The target is a gamma-glutamylcyclotransferase AIG2-like domain-containing protein from the Bacteroidota/Chlorobiota group.

Target sequence: MKYFAYGSNMDKNRMIERKINYTSRKFARLENHKLVFNKKAKDGNFSYANIEFSVGKFVEGAIYEFPDFEISKLDKAEGFPKHYNKVDFVVNDHNNNPVNVVAYIAQQDMIVNGLLPTSSYLNHLLAGKDILTAEYFETLLNTKTI

Starting minibinder sequence: MEKIIKKKVKLKSGEIKEIEIRIVEGEDGKWAAKLQEGNKPVFSSKTKDSEEELRKSLPKLIERLIKILNR

However plausible, the structures and binding effects described here are computed predictions, not measurements.

## Mutant 1

Problem: In the binder's fourth strand, Pro41 only grazes target Val87. What does changing proline 41 to methionine do?

Solution: Predicted affinity is higher, and this mutant becomes the parent sequence. The binder shifts: Met41 rests against target Asp88, Val42 against target Val87 and Phe89, and Phe43 against target Val90. Binder Ala32 and Lys40 stop packing against target Phe53 and Asn85, respectively. Removing proline restores a backbone NH, which may help the strand lie alongside the target.

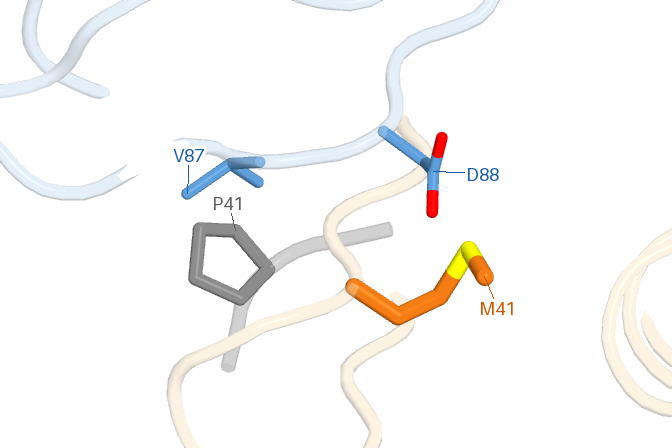
Proline 41 to methionine, with the old binder laid onto the new pose, the old side chain gray, the new one orange, and target Val87 and Asp88 blue. Dashes in these pictures mark polar contacts in a single prediction; only those that persist from model to model count as bonds in the text.

## Mutant 2

Problem: Binder Ala33, in the third strand, brushes target Phe53. How does alanine 33 to glutamine fare?

Solution: The mutant is expected to be a weaker binder, so the parent sequence stays. Gln33 still only brushes Phe53, while contacts rearrange elsewhere: binder Met41 moves from target Asp88 to Val87, and binder Val42 loses its backbone hydrogen bond with Asp88. The longer side chain may disturb the sheet's fit without adding a contact itself.

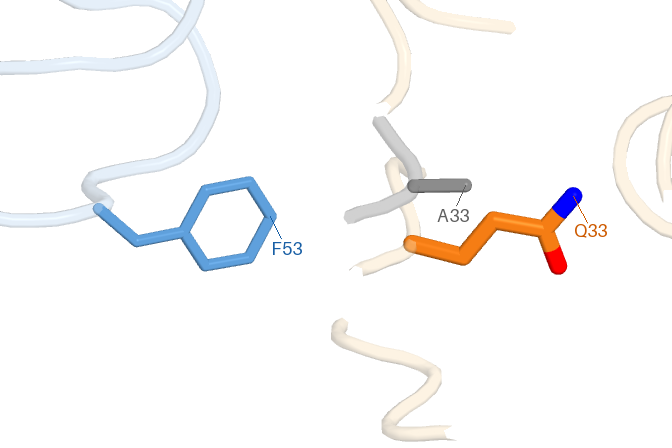
Alanine 33 to glutamine, beside target Phe53.

## Mutant 3

Problem: Binder Val24, in the second strand, sits against target Phe53 and Val55. What follows from valine 24 to phenylalanine?

Solution: Predicted affinity is lower, and valine stays. Phe24 meets the same partners, so the contacts do not explain the drop. A compact side chain may simply fit this hydrophobic patch better.

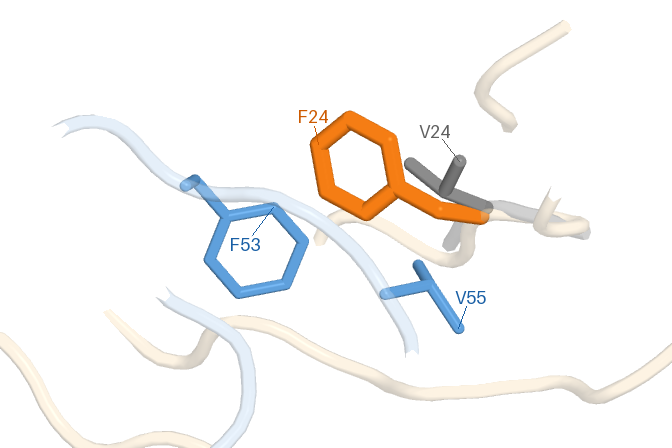
Valine 24 to phenylalanine, with target Phe53 and Val55.

## Mutant 4

Problem: Binder loop residue Lys46 lightly touches target Asn32 and Asn96, and helix residue Arg64 skims target Val90 and Pro98. What happens with lysine 46 to serine plus arginine 64 to lysine?

Solution: Predicted affinity is about the same, and neither substitution is kept. Ser46 grazes Asn32, and Lys64 has no lasting target contact. Both original side chains probably contribute little in this parent sequence.

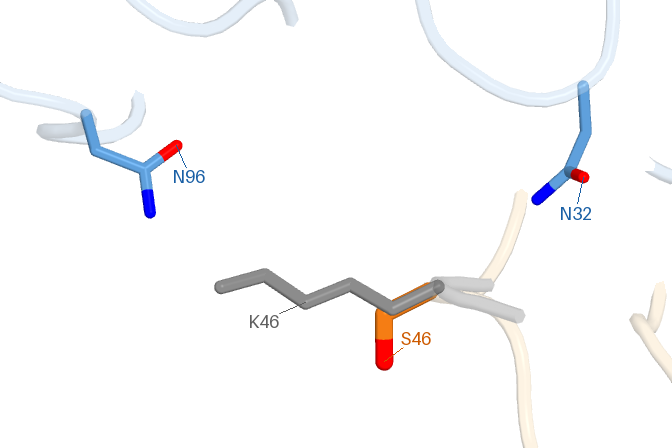
Lysine 46 to serine, with target Asn32 and Asn96.

## Mutant 5

Problem: Binder Lys40, in the fourth strand, shares a backbone hydrogen bond with target Asp88. Binder loop residue Ser44 hydrogen-bonds to the backbone of target Glu31 and leans on target Phe53. What comes of lysine 40 to arginine with serine 44 to aspartate?

Solution: A weaker binder is expected, and both are dropped. Arg40 forms a salt bridge with Asp88, but Asp44 merely brushes target Asn32, and binder Met41 and Val42 lose contacts. A negative charge near Glu31 may be unfavorable, though either substitution could be responsible.

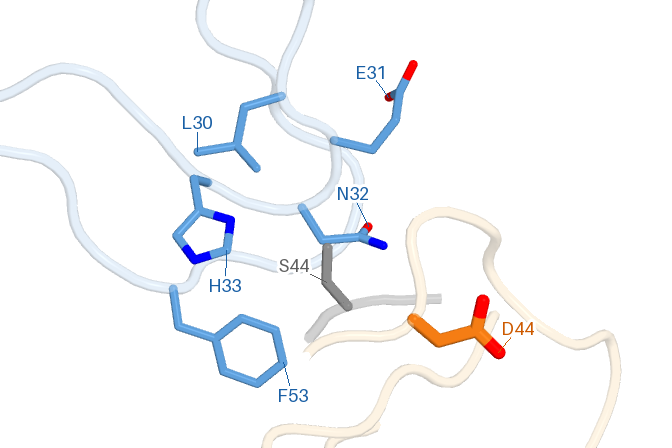
Serine 44 to aspartate, with target Leu30 through His33 and Phe53.

## Mutant 6

Problem: Binder Ala32, in the third strand, rests on target Asn32 and Val55, while the backbone of binder loop residue Asn39 hydrogen-bonds to target Asn85. How do alanine 32 to glycine and asparagine 39 to aspartate fare together?

Solution: Predicted affinity is much higher, and both enter the parent sequence. Gly32 only skims target Asn32, Phe53 and Val55, and Asp39 keeps the backbone bond. These contacts do not account for so large a gain, and neither substitution can be credited alone.

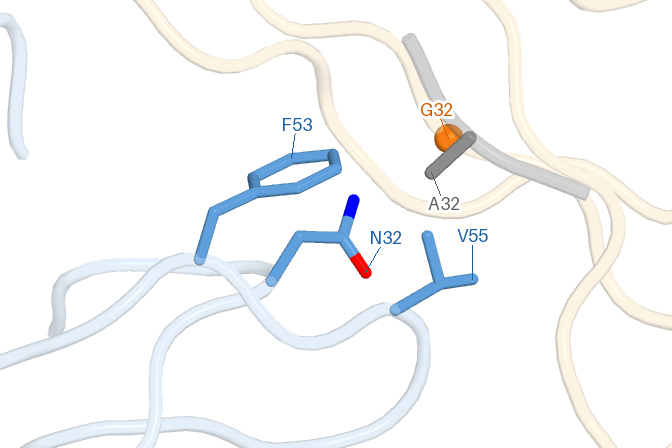
Alanine 32 to glycine, with target Asn32, Phe53 and Val55.

## Mutant 7

Problem: Binder Ser44 bonds to the backbone of target Glu31. Binder Arg64 now lies against target Val90 and Pro98 and hydrogen-bonds to target Asn100. What is the effect of serine 44 to histidine with arginine 64 to valine?

Solution: This mutant is expected to be a much weaker binder and is discarded. It cannot be placed reliably on the target, so its contacts are unknown. Histidine may crowd the loop, or valine may fall short of arginine's partners.

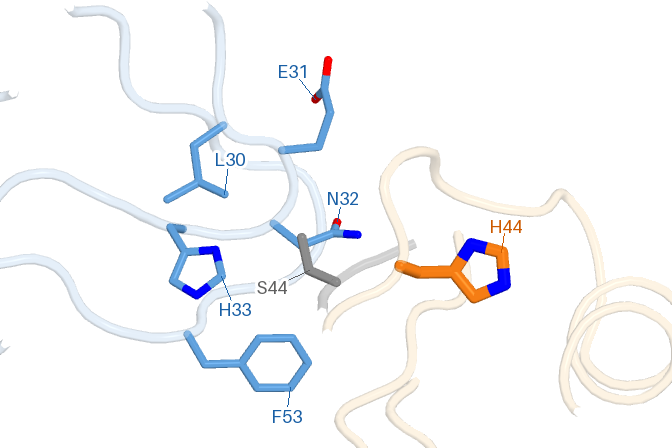
Serine 44 to histidine, with target Leu30 through His33 and Phe53.

## Mutant 8

Problem: The backbone of binder Asp39 bonds to target Asn85, and binder Lys46 now hydrogen-bonds to the backbone of target Asn96. What do aspartate 39 to asparagine and lysine 46 to serine do?

Solution: Predicted affinity is much lower, so the parent sequence stands. Asn39 keeps its bond, but Ser46 only grazes target Asn32. Binder Ser44 loses its bond to target Glu31, and binder Ile68 its packing against target Asn100. Serine is probably too short to reach Asn96, although losing the charge at position 39 may also matter.

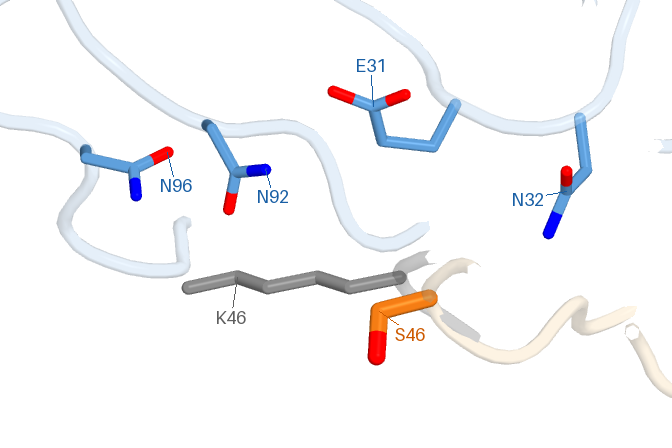
Lysine 46 to serine, with target Glu31, Asn32, Asn92 and Asn96.

## Mutant 9

Problem: Binder Gly26, in the second strand, just reaches target Val55, and binder Lys46 bonds to target Asn96. What results from glycine 26 to tyrosine with lysine 46 to serine?

Solution: A much weaker binder is expected, and neither is retained. The binder docks differently, with Tyr26 against target Lys144 and Ser46 lacking a stable partner. Added bulk at position 26 and the missing lysine bond are both plausible causes.

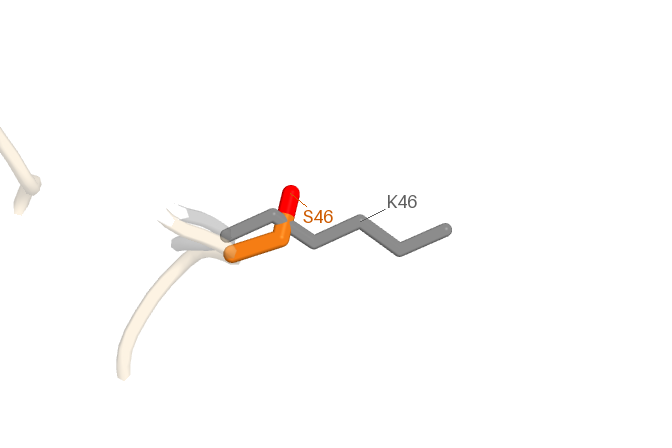
Lysine 46 to serine, with the old binder laid onto the new pose and no target residue close enough to draw.

## Mutant 10

Problem: With binder Lys46 bonded to the backbone of target Asn96, what does lysine 46 to leucine do alone?

Solution: Predicted affinity is much lower, and lysine remains. Leu46 lies against target Glu31, and binder Ile68 no longer packs against target Asn100. Leucine's side chain cannot donate a hydrogen bond, and this polar, partly acidic patch likely prefers a long, positively charged one.

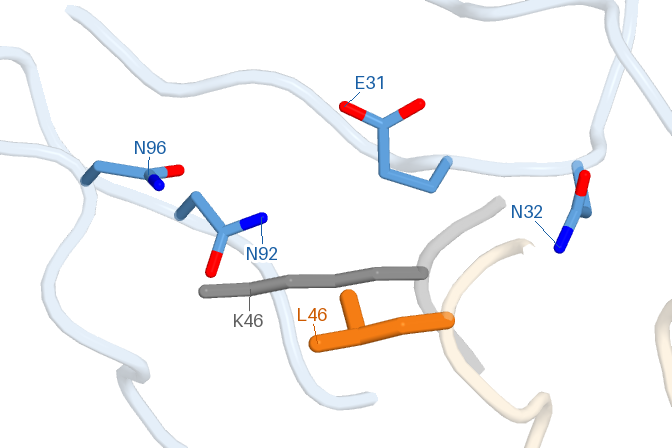
Lysine 46 to leucine, with target Glu31, Asn32, Asn92 and Asn96.

## Mutant 11

Problem: Binder loop residue Thr47 hydrogen-bonds to target Asn32 and, through its backbone, to target Glu31. How does threonine 47 to alanine fare?

Solution: The mutant is expected to be a stronger binder and becomes the parent sequence. Ala47 only brushes target Asn32, Val55 and Gly56. The binder shifts, and its Lys40 and Val42 give up backbone bonds with target Asp88. Binder Met41 moves onto target Val87, and binder Phe43 settles against target His33 and Phe53. This hydrophobic and aromatic packing may outweigh the lost hydrogen bonds.

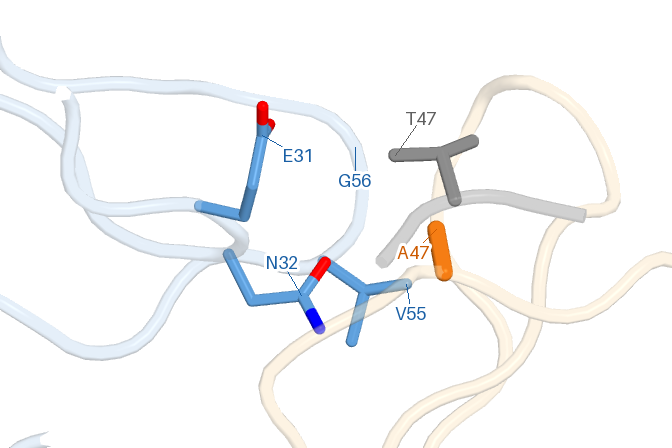
Threonine 47 to alanine, with target Glu31, Asn32, Val55 and Gly56.

## Mutant 12

Problem: Binder loop residue Ser45 rests on target Val90, and binder helix residue Ile68 on target Asp88. What follows from serine 45 to proline with isoleucine 68 to valine?

Solution: Predicted affinity is higher, and both are carried forward. Pro45 stays against Val90, while Val68 scarcely reaches Asp88. Proline may stiffen the loop against a nonpolar partner, or valine may ease crowding beside the carboxylate; their effects cannot be separated here.

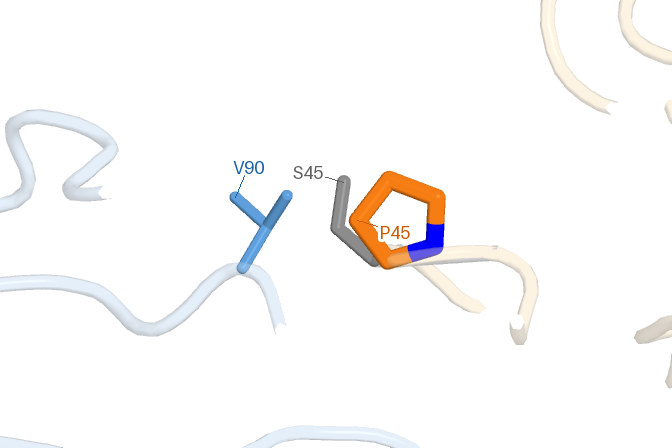
Serine 45 to proline, beside target Val90.

## Mutant 13

Problem: Binder Gly26 makes glancing contact with target Val55. What does glycine 26 to tryptophan do?

Solution: A much weaker binder is expected, so glycine stays. No dependable binding arrangement emerges. Together with the earlier tyrosine mutant, this suggests that the position lacks room for a large ring or needs glycine's backbone freedom.

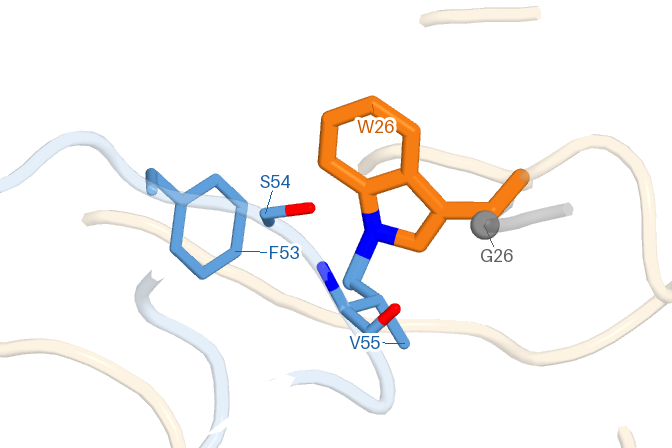
Glycine 26 to tryptophan, with target Phe53, Ser54 and Val55.

## Mutant 14

Problem: Binder loop residue Asp28 skims target Val55 and Gly56, while binder Leu35, in the third strand, has no consistent target contact. What comes of aspartate 28 to lysine with leucine 35 to valine?

Solution: Predicted affinity is essentially unchanged, and the parent sequence is retained. Neither new residue holds a target contact, though binder Glu27 gains a salt bridge with target Lys57. Both positions appear peripheral.

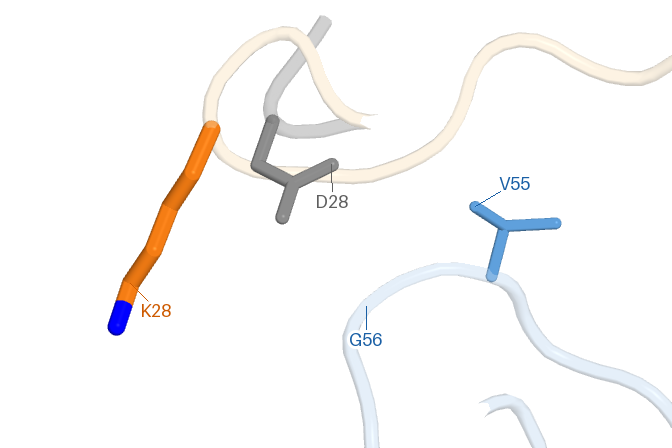
Aspartate 28 to lysine, with target Val55 and Gly56.

## Mutant 15

Problem: Binder Lys30, in the third strand, grazes target Val55, and binder Pro45 sits on target Val90. How do lysine 30 to methionine and proline 45 to glutamine fare?

Solution: Predicted affinity is lower, and both are set aside. Each new residue keeps its predecessor's contact, leaving the decline unexplained. Losing proline's rigidity is one possibility, but methionine may contribute.

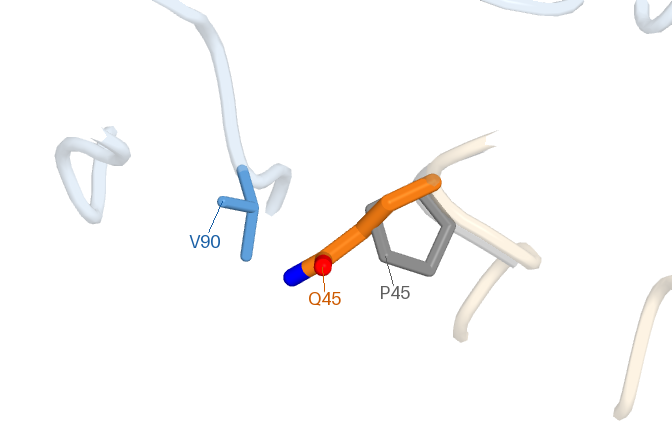
Proline 45 to glutamine, beside target Val90.

## Mutant 16

Problem: Binder Phe43, in the fourth strand, lies among target His33, Phe53 and Phe89. What is the effect of phenylalanine 43 to valine?

Solution: The mutant is expected to be a weaker binder, and phenylalanine is kept. Val43 still meets His33 and Phe53 but loses Phe89. The smaller side chain probably underfills this aromatic site.

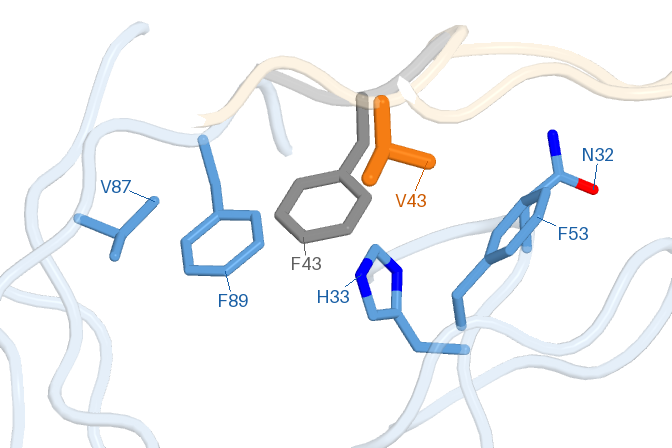
Phenylalanine 43 to valine, with target Asn32, His33, Phe53, Val87 and Phe89.

## Mutant 17

Problem: Binder Lys30 lightly touches target Val55. What does the charge reversal of lysine 30 to aspartate do?

Solution: Predicted affinity is about the same, and the substitution is not adopted. Asp30 brushes target Val55 and Gly56, and binder Glu27 again pairs with target Lys57. Neither that salt bridge nor the charge at position 30 seems to matter much.

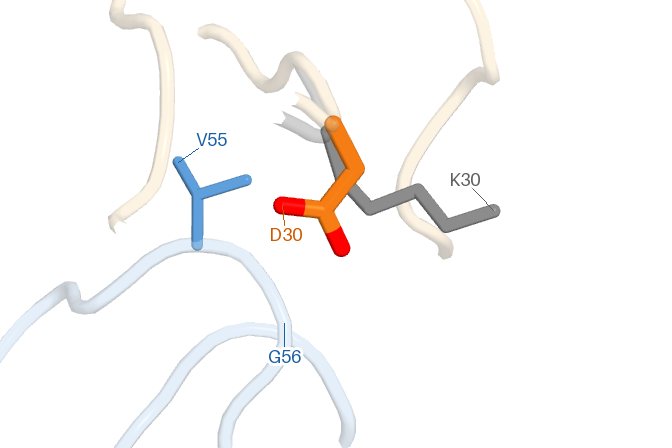
Lysine 30 to aspartate, with target Val55 and Gly56.

## What the predictions favor

The best design is mutant 12, expected to be a much stronger binder than the starting sequence. Its new residues are Gly32, Asp39, Met41, Pro45, Ala47 and Val68.

Final sequence: MEKIIKKKVKLKSGEIKEIEIRIVEGEDGKWGAKLQEGDKMVFSPKAKDSEEELRKSLPKLIERLIKVLNR

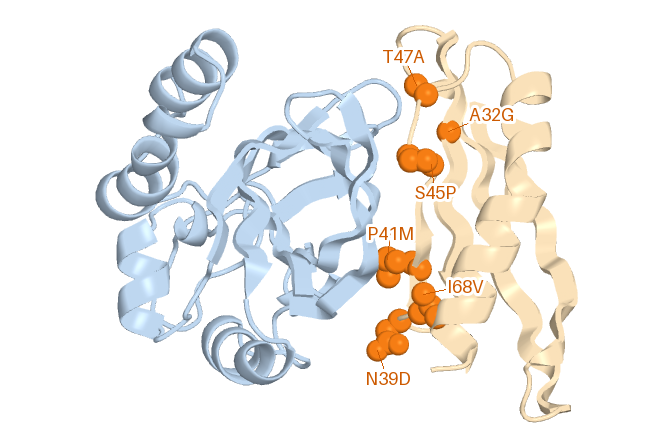
The final complex, with the target pale blue, the binder pale orange, and side chains that differ from the start as orange spheres.

The predictions favor a hydrophobic fourth strand in the binder, with methionine at 41 against target Val87 and Ile105, and an aromatic ring at 43 among target His33, Phe53 and Phe89. A compact valine at binder position 24 covers target Phe53 and Val55, and binder Lys34 also leans on Phe53.

Polar contacts surround this core. Binder Ser44 and the backbone of Lys46 hydrogen-bond to target Asn32, the backbone of binder Asp39 bonds to target Asn85, and binder Arg71 forms a salt bridge with target Asp88. In the binder, the predictions prefer lysine at 46 and alanine at 47. They also favor Gly32 with Asp39, and Pro45 with Val68, though the evidence supports these only as pairs.

They disfavor large rings at binder positions 24 and 26, glutamine at 33, proline at 41, a small valine at 43 and leucine at 46. Aspartate or histidine at 44 also looks best avoided, although each appears only alongside another substitution.